# Fitting a nanobody to a MoaD/ThiS family protein

The surface this nanobody covers runs from a largely hydrophobic patch of β-strands, past a short helical turn, to a glycine-containing loop near the target's C-terminus. The target is a bacterial MoaD/ThiS family protein.

Target sequence: MKCTIVVELKLFMFLKKHLPKTAAEGKVQLEFEKGATVKDLLSRMGIPVEDDNIIVINGIAYKQNDTTNALELNDGDTIAIFPPIAGGSRLLPDLRR

Starting nanobody sequence: QVKLEESGGGSVQAGGSLRLSCAASGHISDTYIMGWFRQVPGKEREGVARILVGVGVTWYADSVRDRFTISQDNAKNTVYLQMNSLKLEDTAIYYCTLADVEDYSDDGSNGVWGQGTQVTVSS

Predicted starting complex, target first:
Amino acid sequence: MKCTIVVELKLFMFLKKHLPKTAAEGKVQLEFEKGATVKDLLSRMGIPVEDDNIIVINGIAYKQNDTTNALELNDGDTIAIFPPIAGGSRLLPDLRR
Amino acid sequence: QVKLEESGGGSVQAGGSLRLSCAASGHISDTYIMGWFRQVPGKEREGVARILVGVGVTWYADSVRDRFTISQDNAKNTVYLQMNSLKLEDTAIYYCTLADVEDYSDDGSNGVWGQGTQVTVSS
Repeated sequence: MKCTIVVELKLFMFLKKHLPKTAAEGKVQLEFEKGATVKDLLSRMGIPVEDDNIIVINGIAYKQNDTTNALELNDGDTIAIFPPIAGGSRLLPDLRR
Repeated sequence: QVKLEESGGGSVQAGGSLRLSCAASGHISDTYIMGWFRQVPGKEREGVARILVGVGVTWYADSVRDRFTISQDNAKNTVYLQMNSLKLEDTAIYYCTLADVEDYSDDGSNGVWGQGTQVTVSS
């Protein structure tokens, strides 16, 4: 009976400050109970849930917001998080819903 | 060590279209952003469009959103800027840029720059 999931998280730029010292190449594997969400991942890492980062899940980019934060994580998910200024502070990301 | 080859500039009437290309070669980092700045003489450079190469996330200046489209080819070495519904105020020198996402800056100072290509929009 499998009660946990494992995801791979990569953080970029100043977000890497949230990684444990053991992380290599900006990556960490995280274990959660089934039913865990993006919000749970953000909280685990100390990333404020009200931030507007870019969250890429399995190659699909989302704006960090209440809808994305509620998305359920699945075993084997790959997640990358970029600050919105990665493209420039004066440019607006063209993110899908 | 990284080289950028730009093409596609020129002259066009207002309302017309142009397509810019930029091909990158050399030792390129694993995660990088390519895109364009533009500069009107006597004014500050401004960012136009950016793409996170490989991932495909794009950024646009508000003034060009919905008129310009940045894209990448499947090989990820070349990016394109499709410029539609061109306006007089789009007249500028357009510079392709490339930077490691970890070294990015708003003014492109940490990145590699192309030689620039003139885009001229006339009425």

All structures and outcomes here are computed predictions, plausible but not verified by measurement. Residues are numbered sequentially along each chain, not by an antibody scheme. Each trial alters the working design, the best so far, and is compared with it.

## Trial 1: Y104Q

Q: The binder's Y104, in CDR3, lies against target A86, G87 and G88 and hydrogen-bonds to the G87 backbone. What happens with glutamine here?

A: The variant is far inferior by the score and has no reliable placement on the target. In this design, the flat ring probably helps seat CDR3 against the glycines.

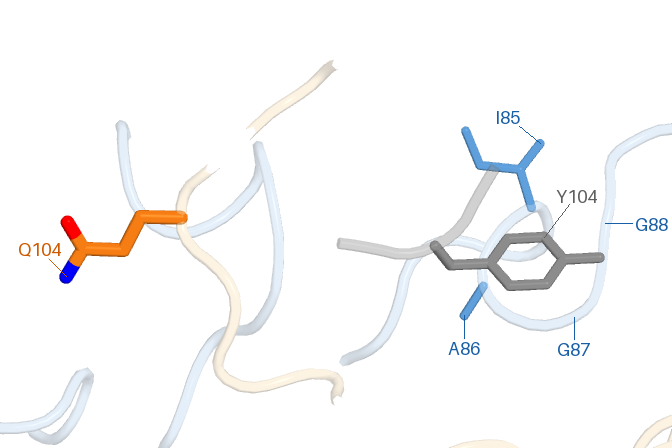
Y104Q laid onto the earlier design's pose, with the old side chain gray, the new one orange, and target I85, A86, G87 and G88 blue. Here and below, any dashes link polar atoms that lie close in one sampled model; the description keeps to bonds found in a majority of the models.

## Trial 2: V101Y

Q: Also in CDR3, V101 touches the target's F12 and F82. How does tyrosine fare beside these rings?

A: By the score it is far inferior, and no convincing complex emerges. The space may be too tight for an aromatic side chain.

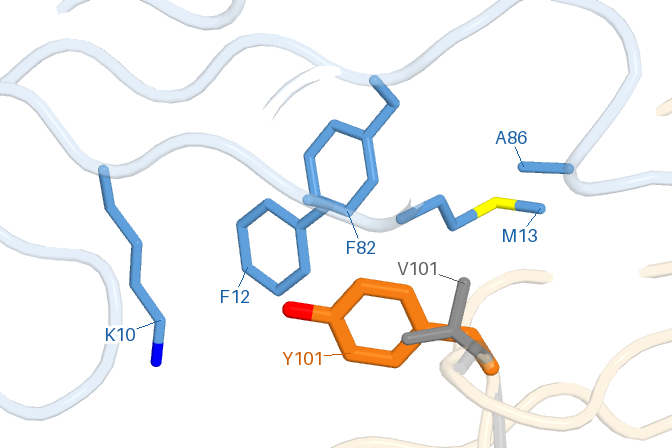
V101Y laid onto the earlier design's pose, near target F12, M13 and F82.

## Trial 3: V55W

Q: In CDR2, V55 touches the target's strand residue V56. What does tryptophan do here?

A: It is superior by the score, and V55W enters the working design. The indole keeps target V56 and reaches K10, F12 and A80, while binder D30 gains a salt bridge to target K10. Broader coverage of the strands is the likely benefit.

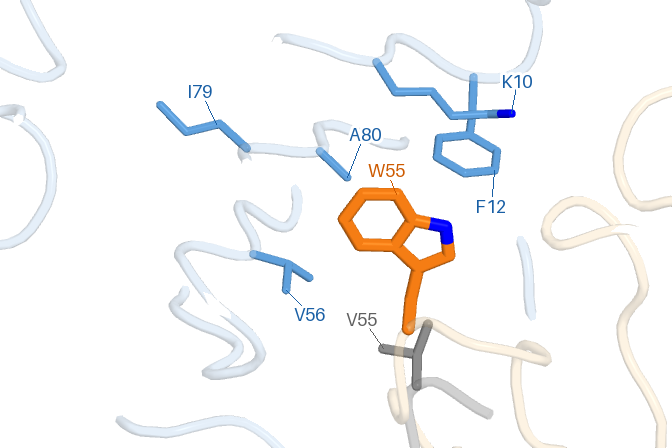
V55W with target K10, F12, V56 and A80.

## Trial 4: V57I

Q: The CDR2 residue V57 rests on target F82. What difference does isoleucine's extra carbon make?

A: The score is about the same, so valine stays. Isoleucine adds target I54, but binder D30 and W55 lose their contacts with target K10. The gain and losses may cancel.

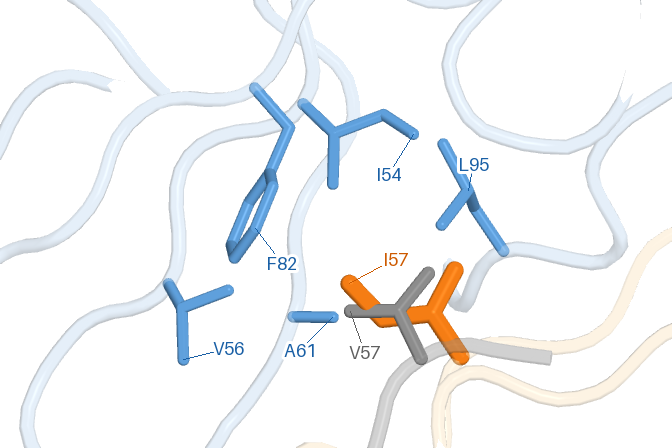
V57I with target I54, V56 and F82.

## Trial 5: W59Q

Q: W59 in CDR2 contacts target I54, F82, A86, G87 and L91 through P93, and hydrogen-bonds to the P84 backbone. What follows from substituting glutamine?

A: The result is far inferior by the score, with the binder's position uncertain. Glutamine can donate a hydrogen bond, but presumably cannot replace a broad ring that bridges the target's strands and loop.

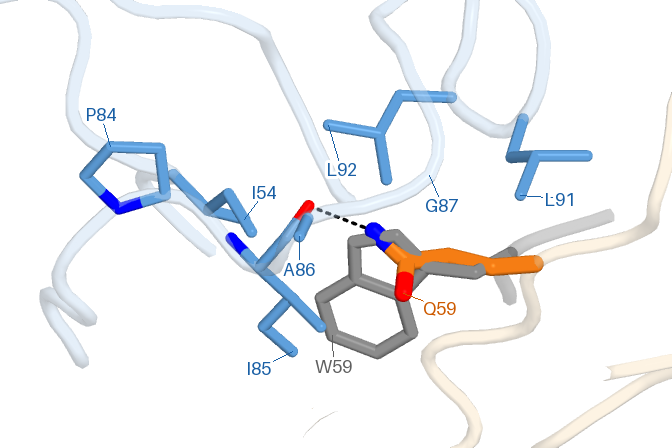
W59Q with target I54, P84, A86, G87 and L91.

## Trial 6: D106N

Q: D106 in CDR3 touches target S89, hydrogen-bonding to its side chain and backbone. How does neutral asparagine compare?

A: The two are roughly level by the score, and aspartate stays. Asparagine touches target S89 without those hydrogen bonds, suggesting that neither they nor the charge contribute much.

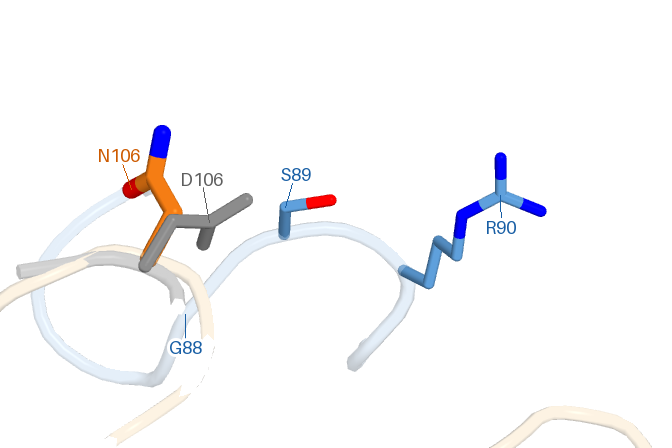
D106N with target G88, S89 and R90.

## Trial 7: L52E

Q: L52 in CDR2 sits against target F82. What happens when it becomes glutamate?

A: This substitution is far inferior by the score. Glutamate still meets target F82, but the binder shifts. Its I33 gains target M13, its W59 trades target A86 for I85, and its D30 and W55 lose target K10. Burying a charge against a nonpolar ring is probably costly.

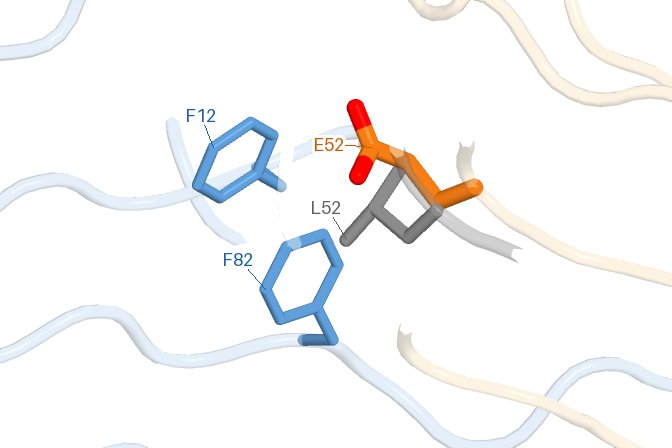
L52E with target F12 and F82.

## Trial 8: V101S

Q: Binder V101 now contacts target F12, M13 and A86. How does small, polar serine do there?

A: Serine is far inferior by the score and leaves no dependable binding arrangement. Taken with the tyrosine result, this suggests a site suited to a compact, nonpolar side chain.

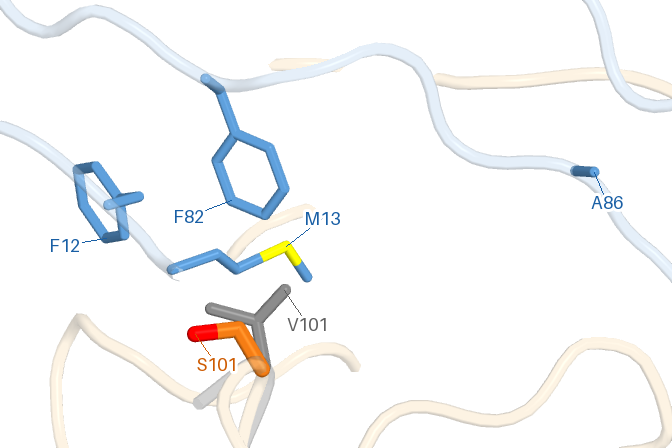
V101S with target F12, M13, F82 and A86.

## Trial 9: L52T

Q: Binder L52 leans on target F82. What comes of putting threonine there?

A: By the score threonine is superior, and L52T joins V55W in the working design. It touches the same target residue, so contacts alone do not explain the gain. A shorter, uncharged side chain may fit more easily.

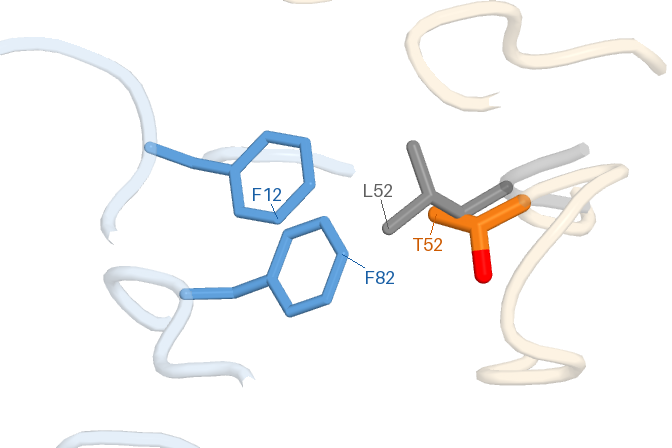
L52T with target F12 and F82.

## Trial 10: I33L

Q: I33 in CDR1 only grazes target A86 and G87. What does its isomer leucine change?

A: The variant is far inferior by the score. Leucine meets target I85, while binder D30, T31 and W55 lose target K10, F12 and V56, respectively. Moving the branch point may disturb how CDR1 and CDR2 sit on the strands.

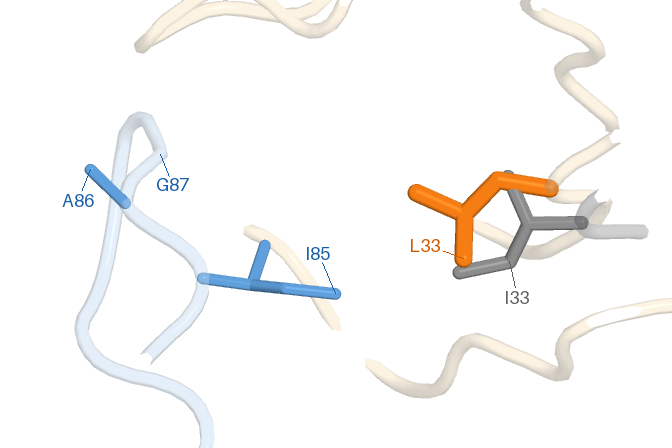
I33L with target I85, A86 and G87.

## Trial 11: W55L

Q: Binder W55 spans target F12, V56, T78, A80 and F82. How does leucine compare on this patch?

A: It is far inferior by the score, and the complex cannot be modelled with confidence. Hydrophobicity without the indole's breadth is apparently not enough.

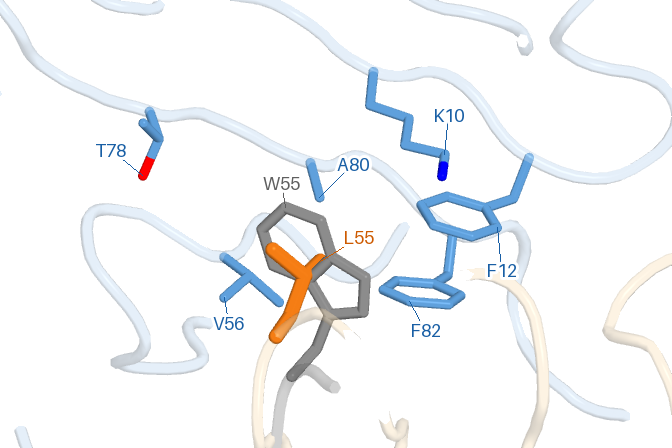
W55L with target F12, V56, T78, A80 and F82.

## Trial 12: Y104Q

Q: With L52T/V55W in place, binder Y104 touches target M13, I85 and G88 and hydrogen-bonds to the S89 backbone. What does glutamine do in this setting?

A: Here it is superior by the score, and the working design takes on Y104Q. Glutamine hydrogen-bonds to the target's A86 backbone, and binder R50 gains a bond to the G87 backbone. Binder D106 swaps its earlier bonds with target S89 for one between backbones, while binder V101 loses target A86.

The same substitution is far inferior in trial 1. Perhaps the two CDR2 changes now anchor the binder well enough for CDR3 to trade ring packing for new hydrogen bonds.

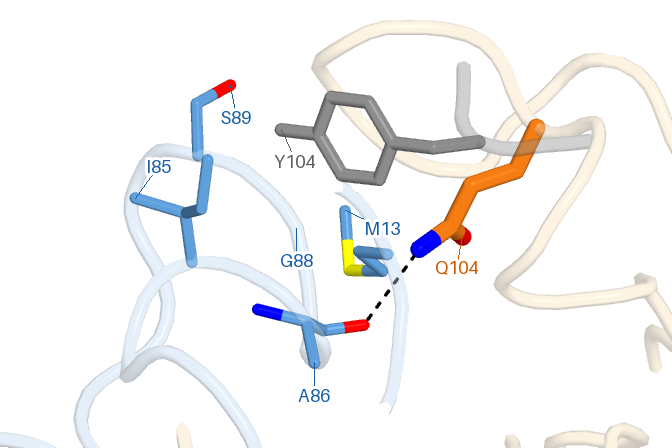
Y104Q with target M13, I85, A86, G88 and S89.

## Trial 13: E102D

Q: E102 in CDR3 lies against target K16, forms a salt bridge with it, and hydrogen-bonds to the target's M13 backbone. What does shortening it to aspartate do?

A: The score hardly moves, and glutamate is retained. Aspartate keeps both the salt bridge and the hydrogen bond, so length seems secondary.

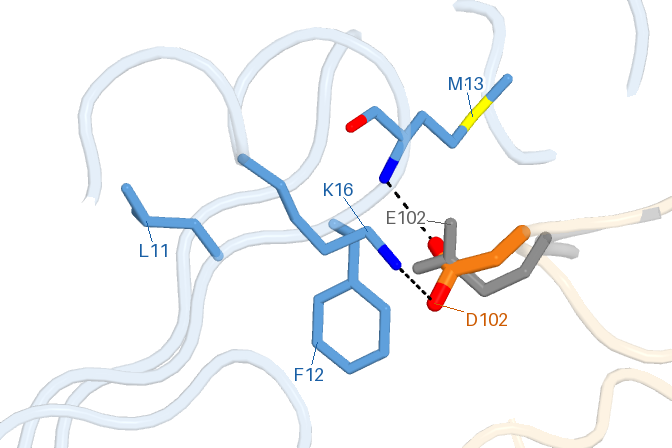
E102D with target F12, M13 and K16.

## Trial 14: W55M

Q: Binder W55 now covers target K10, F12, V56, T78, A80 and F82. How does flexible methionine fare?

A: Methionine is far inferior by the score, with no well-defined docking position. A thin chain probably cannot cover the strands as a rigid ring does.

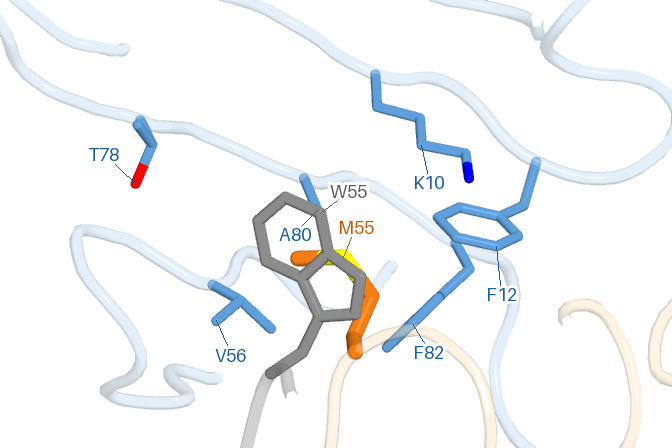
W55M with target K10, F12, V56 and A80.

## Trial 15: W55V

Q: Binder W55 covers that same strand patch. What happens if the original valine returns, alongside L52T/Y104Q?

A: By the score, the reversion is far inferior. Valine reaches only target V56 and F82. Binder T31 loses target F12, and binder R50 and W59 lose their hydrogen bonds to the target backbone. Binder R65 gains a bond to the target's L92 backbone and a salt bridge with D94, but these apparently cannot make up for the lost contacts.

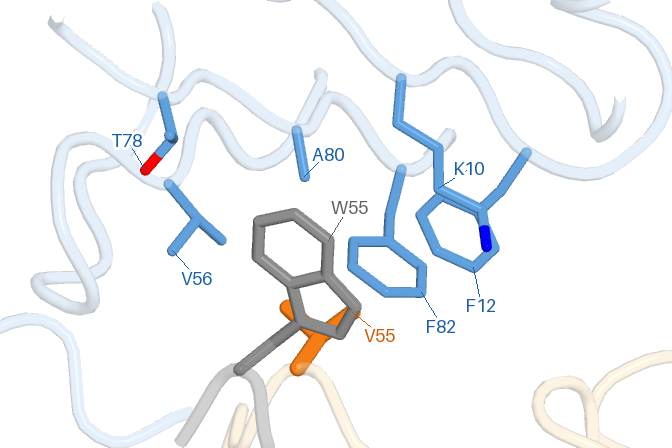
W55V with target K10, F12, V56 and F82.

## Trial 16: E102Q

Q: Binder E102 pairs with target K16 and bonds to the M13 backbone. What does glutamine, similar in shape but neutral, do here?

A: It is far inferior by the score, and no trustworthy pose is found. Since aspartate is tolerated, the negative charge facing target K16 is probably what matters.

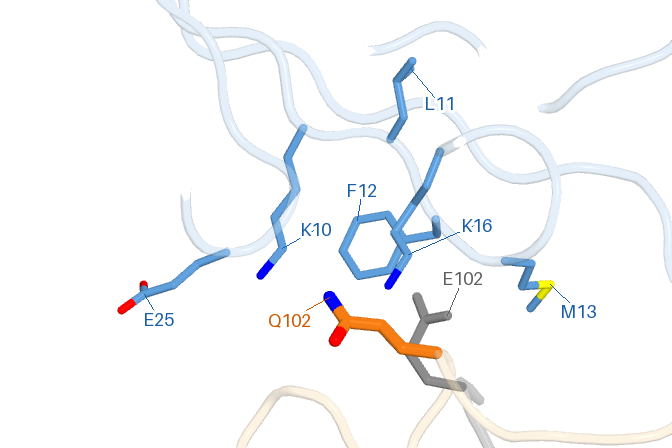
E102Q with target F12, M13 and K16.

## The final design: L52T/V55W/Y104Q

The best design overall carries L52T/V55W/Y104Q. It is far superior to the start by the score, and its interface is predicted with confidence.

Final sequence: QVKLEESGGGSVQAGGSLRLSCAASGHISDTYIMGWFRQVPGKEREGVARITVGWGVTWYADSVRDRFTISQDNAKNTVYLQMNSLKLEDTAIYYCTLADVEDQSDDGSNGVWGQGTQVTVSS

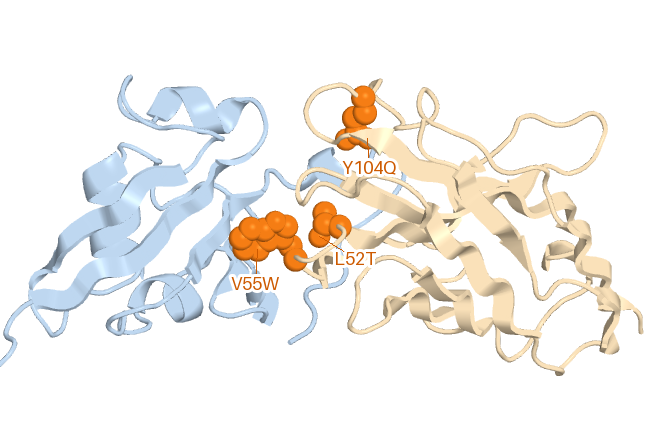
The whole final complex, with the target pale blue, the binder pale orange, and the L52T/V55W/Y104Q side chains as orange spheres.

## What this target wants from a binder

The predictions favor an interface built on two CDR2 tryptophans. Binder W55 covers the target's strands around F12, V56 and A80, while binder W59 links target I54 to the stretch from P84 to P93. Beside them, compact, uncharged side chains do best: threonine at binder position 52 against target F82, and valine at binder position 101 against target F12.

Around this core, the predictions favor an acid of either length at binder position 102, facing target K16. Glutamine at binder position 104 suits the target's backbone, though it is favored only in the design carrying L52T/V55W. Binder position 57 accepts valine or isoleucine, and 106 accepts aspartate or asparagine.

The binder changes predicted to be costly are smaller replacements for either tryptophan, a negative charge at 52, a bulky or polar residue at 101, loss of the charge at 102, and leucine in place of isoleucine at 33.